Tuning a nanobody against an NlpE-like protein

The starting design was a nanobody (VHH) that sat across several strands of an NlpE-like protein and the loops beside them. Nothing here was measured: the structures were computed, and every outcome was inferred from them.

Target sequence: MSKLKIGSLLLFLFLGLNHGFSQTYKFKTTGLSVSVKEGKGKFGDWSELKPVSILVNLDTNKNRIVIYSEVIQLFEIIESLPVEESTTDLVYPFVCKDNNGEDCTLSFITRKKQDNRKQLYVKYEDRVFAYNIVNFE

Starting nanobody: QVQLVESGGGLVQAGGSLRLSCAASGSISNIDIMGWYRQAPGKERELVAAIETDSDSTYYADSVKGRFTISRDNAKNTVYLQMNSLKPEDTAVYYCAAVRLRRRPNYWGQGTQVTVSS

Predicted structure:
């Protein structure tokens, strides 16, 4: 793999596209679960998975992720971290600020041992939102 | 700030059409998304449609897909909601909203009433 735009090329492969570099990627959520940190310690148990059908738009040209939930969530991408790959997971992590100015990390994940199903984690210091997602359009 | 002024509401028979307008003024270069919400009496406010101001990517609630179209006039800083095939359940106050990075009051218009008679 060339060193040029390695994150962008791998994200392209994550999305299953065989074109040149795309700047806009769309996903649809199928479920949401939440974990909240207990005190200053560990994140607690995941909440019951709630069915949700929400559009997620990743725009790598605008450095922006939008989740079109009932209250629109807008994330500015500050930095694309190196891709993390293991035998079980392929992870594309983005350091973000949300539209309240709070720091968070958004991670697009392929679960290689679970039929390549895809997730989006939105992680704050004290809480994590885990969305199950599929490619959309 | 940002000021949002809606217009174009009114009374229309089922099957008819209306076009709502939302004119934005003030510090509008910071707006990332404009959208339309609606609230019927006794119900929670719901997102109807949204448009990203720099890519024109759009979103529609399932209840309005194929009937409503959101669009933007680049020259006038105005967002429109074309509402076709209107149904009585579309009756609501429609609000324009604007969303900005890093500072999160949604800016809201005053609302415009849409009433669809059977």
């Amino acid at each position: 793999m060339s060193k040029l735009k390695i994150g962008s090329l791998l994200l392209f492969l994550f999305l299953g596209l065989n074109h040149g570099f795309s700047q806009t990627y769309k996903f649809k959520t199928t479920g949401l679960s939440v974990s909240v940190k207990e005190g200053k310690g560990k994140f607690g148990d995941w909440s019951e998975l709630k069915p949700v059908s929400i559009l997620v738009n990743l725009d790598t040209n605008k450095n922006r992720i939008v989740i079109y939930s009932e209250v629109i969530q807008l994330f500015e991408i500050i930095e694309s971290l190196p891709v993390e790959e293991s035998t079980t997971d392929l992870v594309y992590p983005f350091v973000c600020k949300d539209n309240n100015g709070e720091d968070c990390t958004l991670s697009f994940i392929t679960r290689k041992k679970q039929d390549n199903r895809k997730q989006l984690y939105v992680k704050y210091e004290d809480r994590v939102f885990a969305y199950n997602i599929v490619n959309f359009e | 700030q940002v000021q949002l002024v809606e217009s174009g509401g009114g009374l229309v028979q089922a099957g008819g059409s209306l076009r709502l307008s939302c004119a934005a003024s003030g510090s509008i270069s910071n707006i990332d998304i404009m959208g339309w919400y609606r609230q019927a009496p006794g119900k929670e406010r719901e997102l109807v449609a949204a448009i990203e101001t720099d890519s024109d990517s759009t979103y529609y609630a399932d209840s309005v897909k194929g009937r409503f179209t959101i669009s933007r006039d680049n020259a006038k800083n105005t967002v429109y909601l074309q509402m076709n095939s209107l149904k009585p359940e579309d009756t609501a106050v429609y609000y324009c909203a604007a969303v900005r990075l890093r500072r999160r009051p949604n800016y809201w218009g005053q609302g415009t009433q849409v009433t669809v008679s059977s």

Numbering runs sequentially along each chain, without an antibody scheme. In CDR1 and CDR2, the binder's D32, E52 and D54 formed salt bridges with target R64. Binder I33, A50, Y59 and framework L47 covered a largely hydrophobic patch made of target L55, V66, Y68 and I72. CDR3 paired its R102 with target E76 and ran alongside the target loop carrying N99 and N100. Each mutant was compared with the parent sequence, meaning the best design up to that point.

1. With E52->Y and D54->L, binding was expected to decrease relative to the parent sequence. Both CDR2 acids had paired with target R64, and E52 had also hydrogen-bonded to target N57 and Y68. The mutant could not be placed reliably. Greasier side chains may have suited this polar spot poorly, though neither replacement was tested alone.

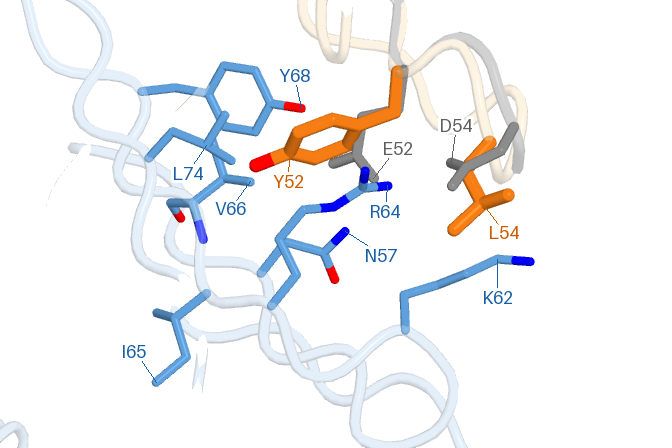
E52->Y and D54->L laid onto the parent's pose near target N57, K62, R64 and Y68, with old side chains gray, new ones orange and target residues blue. Only one of the repeated predictions is pictured each time, with dashes for its possible hydrogen bonds; the discussion ignores those that don't recur across predictions.

2. One would expect the D54->N, R102->F mutant to bind about as tightly as the parent sequence. Binder positions 52 and 54 lost their salt bridges to target R64. In CDR3, F102 gave up the pairing with target E76, but lay against target K97 and G101 and made a backbone hydrogen bond with target N99. Gains and losses may have cancelled, and the parent was kept.

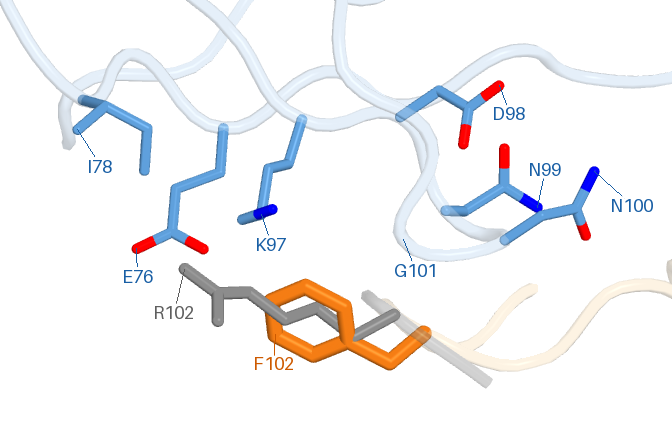
R102->F beside target E76, K97, N99 and G101.

3. For I33->V with L101->A, predicted binding went up. I33 in CDR1 had rested on target V66, Y68 and I72, and L101 in CDR3 on target L74 and E76. The smaller V33 only grazed target I72 and L74, and A101 just reached L74. These thinner contacts did not explain the gain. Both replacements were carried forward.

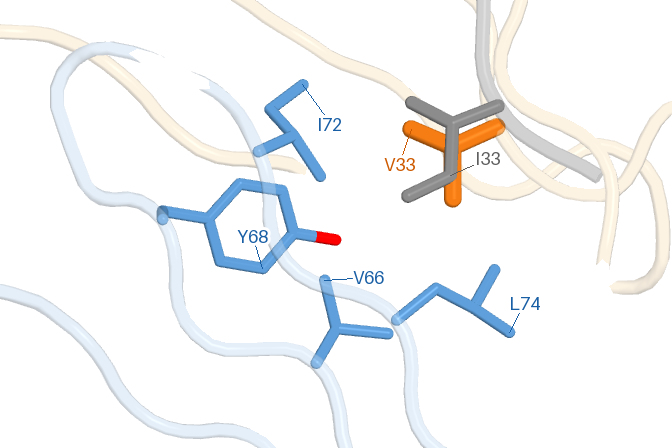
I33->V among target V66, Y68, I72 and L74.

4. After R100->V, the binder was predicted to hold on about as tightly as the parent sequence. Arginine and valine alike only brushed target N99, so this CDR3 side chain probably contributed little. R100 stayed.

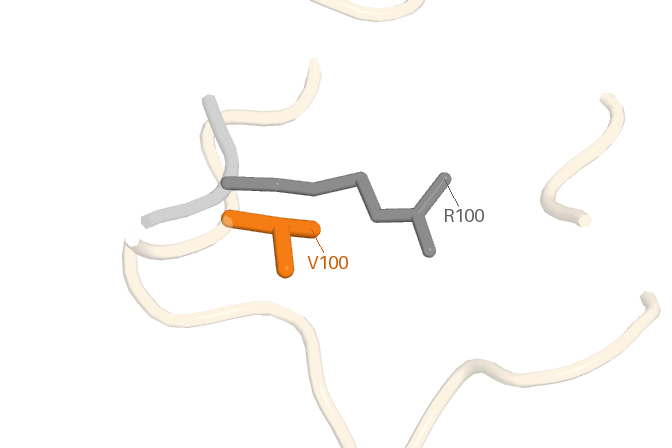
R100->V, with no target residue near enough to be drawn.

5. The D32->S, D54->W mutant behaved as a compromised binder in the prediction. Both aspartates had paired with target R64, with D32 also touching target L74 and D54 touching target K62. No dependable pose emerged. The bulky tryptophan may have fitted badly between the two basic residues, but its effect could not be separated from the serine's.

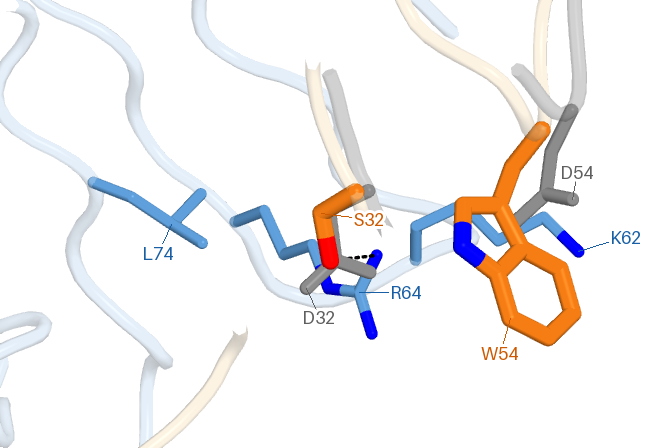
D32->S and D54->W near target K62, R64 and L74.

6. Swapping in E52->R and V99->N gave a far weaker predicted binder. The first put a positive charge where an acid had paired with target R64. The second put a polar amide where the CDR3 valine had covered target I72 and L74. Repulsion and lost hydrophobic contact were both plausible causes, but there was no trustworthy pose to check them against.

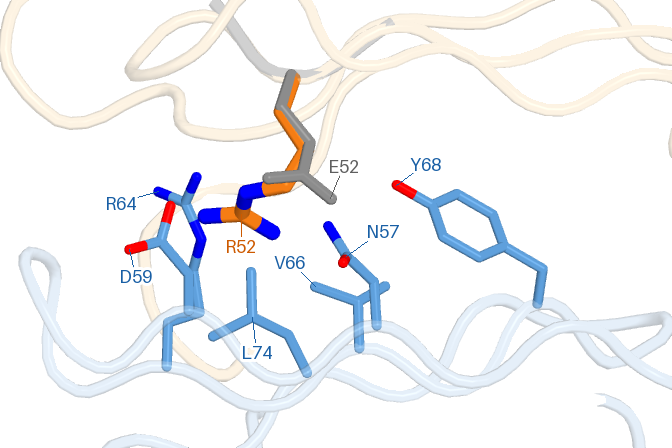
E52->R laid onto the parent's pose near target N57, D59, R64 and Y68.

7. Once V33->K and S57->N were made, binding was expected to fall far below that of the parent sequence. V33 had sat at the edge of target I72 and L74, while the CDR2 serine had hydrogen-bonded to target K26 and N57. The mutant's placement was uncertain. A lysine charge beside hydrophobic residues could have been costly, as could disturbing the serine's bonds.

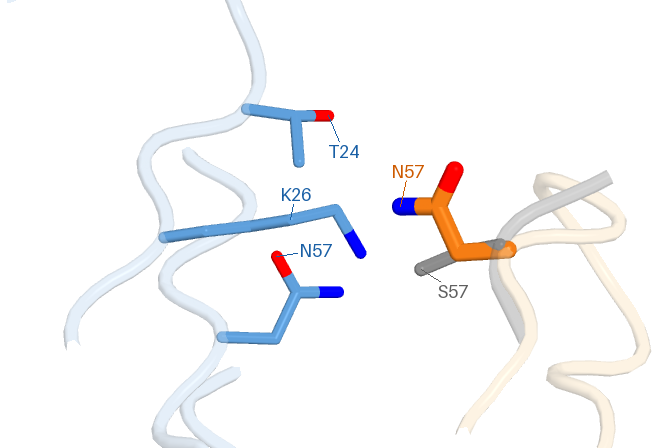
Binder S57->N laid onto the parent's pose beside target T24, K26 and N57.

8. One would expect the N106->R mutant to bind about as tightly as its parent. The CDR3 asparagine had skimmed target V71 and N99, whereas arginine hydrogen-bonded to the backbone of target I72. That bond brought no evident benefit, perhaps because pinning down a long, flexible side chain has its own cost. N106 was retained.

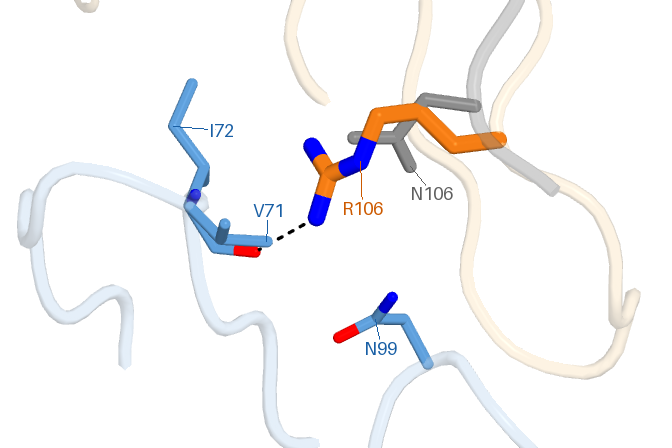
N106->R near target V71, I72 and N99.

9. For A50->D with R104->S, computed binding went down sharply. A50 in CDR2 had sat against the ring of target Y68, and R104 in CDR3 had touched and hydrogen-bonded to target N100. The mutant found no convincing pose. Burying a carboxylate against an aromatic ring is usually unfavorable, which made D50 a suspect, although this pair could not settle it.

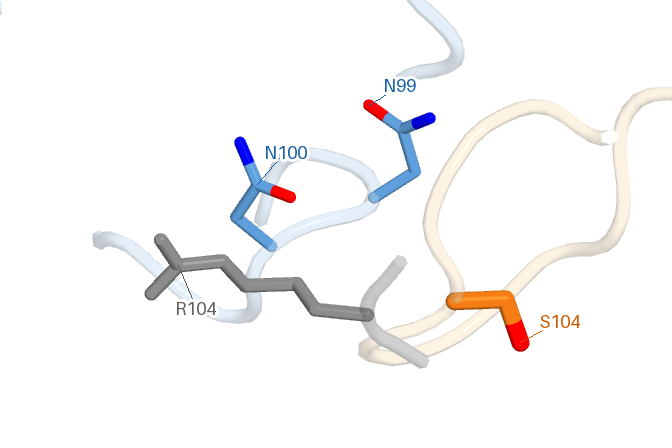
R104->S beside target N99 and N100.

10. After E52->M, D54->A and Y59->K, the modelled binder held on far more loosely than the parent sequence. Together these removed the CDR2 acids facing target R64, the side-chain hydrogen bonds from position 52, and the ring that lay on target L55 and Y68. The complex could not be modelled with confidence, and the loss could not be assigned to any one replacement.

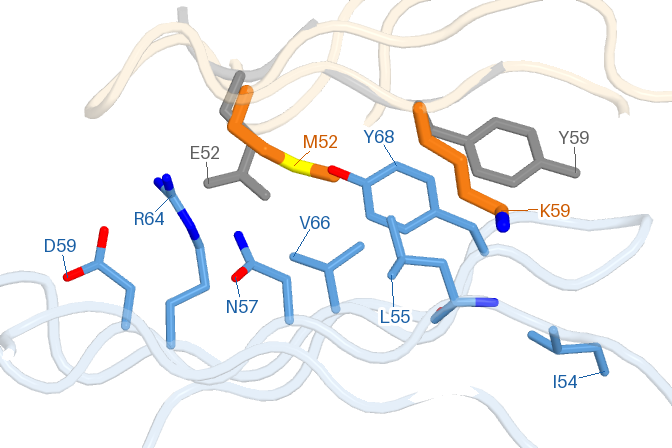
E52->M and Y59->K laid onto the parent's pose near target L55, N57, R64 and Y68.

11. Mutant R104->N behaved, by prediction, as the equal of the parent sequence. Arginine's contacts with target N100 gave way to a main-chain hydrogen bond with target N99. Such a bond needs no particular side chain, which suggested that the arginine was dispensable. The parent was left unchanged.

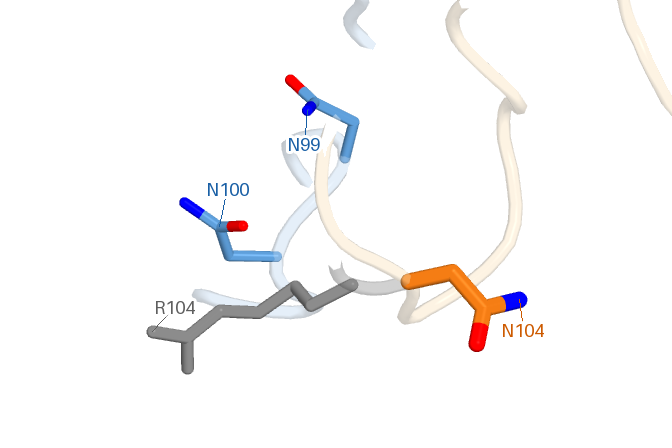
R104->N next to target N99 and N100.

12. Swapping in D54->E and P105->G gave a stronger predicted binder. E54 still leaned on target K62 but lost the salt bridge to target R64. In CDR3, proline had made no lasting contact, whereas the glycine backbone hydrogen-bonded to target N100. Elsewhere, binder V33 settled onto target Y68 and I72, and framework Y37 moved its hydrogen bond from the backbone of target E70 to that of S69. Binder L47 lost target I72, and S57 lost target K26. Glycine's freedom may have helped CDR3 fit, though it was not tested alone. Both replacements were kept.

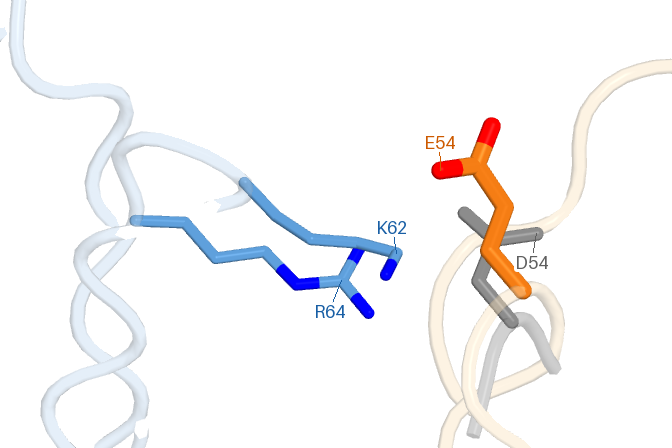
D54->E near target K62 and R64.

13. With A50->E, binding was expected to drop steeply relative to the parent sequence. Alanine's methyl group had fitted against target Y68, and the glutamate mutant had no reliable pose. This single replacement echoed the mutant containing A50->D, suggesting that the site had little tolerance for a larger, acidic side chain.

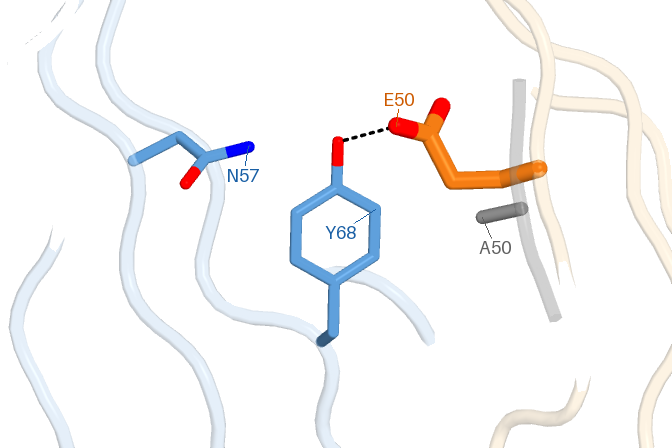
A50->E beside target N57 and Y68.

14. One would expect the D32->R mutant to bind more tightly than the parent sequence. It exchanged a salt bridge with target R64 for a nearby like charge, yet the arginine lay against both R64 and target L74. Binder V33 shifted from target Y68 and I72 to V66, L47 regained target I72, and Y37 returned to the backbone of target E70. Arginines can stack on one another, so packing may have outweighed repulsion. R32 joined the parent sequence.

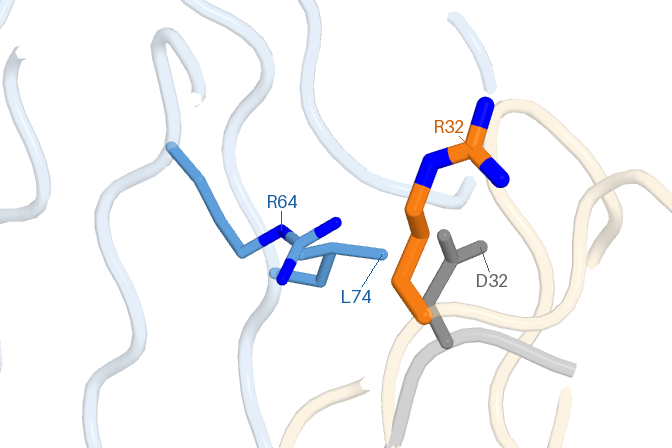
D32->R next to target R64 and L74.

15. For E52->Q, E54->D and R104->G together, predicted binding went up. Q52 kept the hydrogen bonds to target N57 and Y68 and held target R64 through a hydrogen bond instead of a salt bridge, without placing a negative charge near target D59. The restored D54 switched its salt bridge from target K62 to R64, while its backbone bonded to K62. G104, like the arginine before it, made little contact, but binder G105 and N106 gained hydrogen bonds to the backbones of target N99 and I72. Relief of repulsion and a better-seated CDR3 were both possible reasons. All three replacements were adopted.

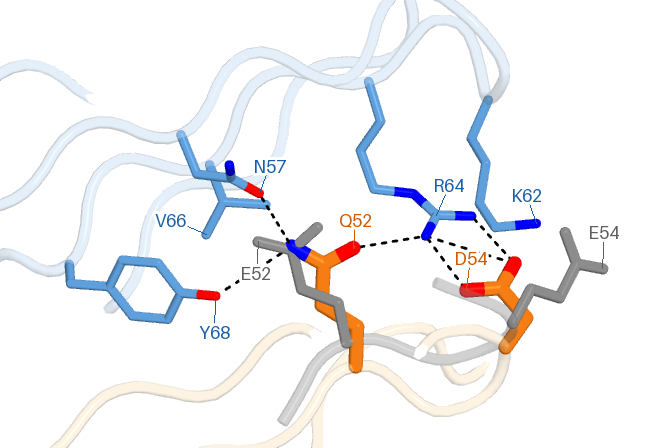
E52->Q and E54->D among target N57, K62, R64, V66 and Y68.

16. After S57->E, the binder was computed to hold on about as tightly as the parent sequence. Serine's hydrogen bond to target N57 became a packing contact, and the glutamate formed a salt bridge with target K26. The trade appeared to be even, so S57 stayed.

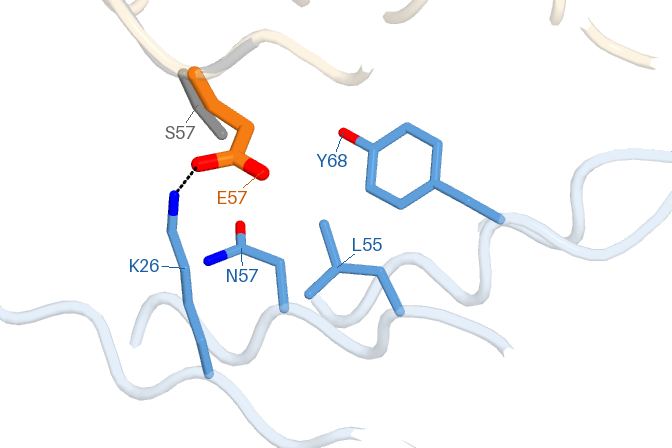
Binder S57->E near target K26, L55, N57 and Y68.

The best design was mutant 15, which differed from the start by D32->R, I33->V, E52->Q, L101->A, R104->G and P105->G. Its interface was modelled with confidence, and it was predicted to bind far better than the starting nanobody.

Final sequence: QVQLVESGGGLVQAGGSLRLSCAASGSISNIRVMGWYRQAPGKERELVAAIQTDSDSTYYADSVKGRFTISRDNAKNTVYLQMNSLKPEDTAVYYCAAVRARRGGNYWGQGTQVTVSS

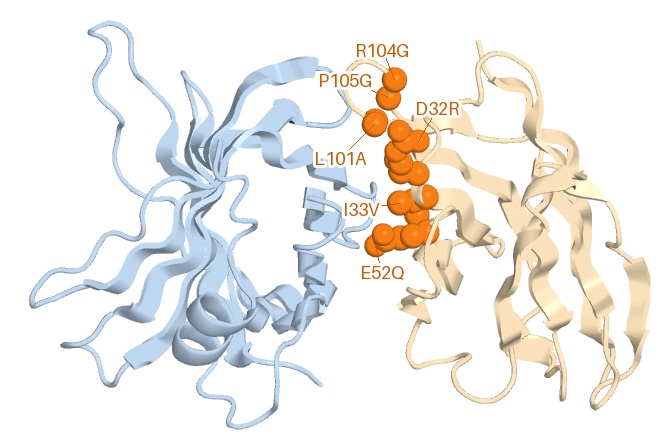
The final complex, with the target pale blue, the binder pale orange and the side chains that differ from the start as orange spheres.

Overall, the predictions favored a binder that covered the target's L55, Y68, I72 and L74 with uncharged, mostly hydrophobic side chains: a small A50, an aromatic Y59, and aliphatic L47 and V99. Around target R64 they favored a mixture of arginine for packing at binder position 32, a hydrogen-bonding glutamine at 52 and an aspartate at 54, although the last two arrived together with another replacement. In CDR3, the favored design paired R102 with target E76, had small residues at 101, 104 and 105, and met target N99 to G101 largely through backbone hydrogen bonds. Binder Y37 and N106 held the backbone of the target's E70 to I72 loop.

The clearest thing to avoid was an acid at binder position 50. Mutants carrying tyrosine, arginine or methionine at 52, hydrophobic residues at 54, lysine at 33 or 59, or asparagine at 99 were also predicted to bind worse, though always alongside other changes. A new hydrogen bond from position 106 or a salt bridge from 57 was not enough on its own to improve predicted binding.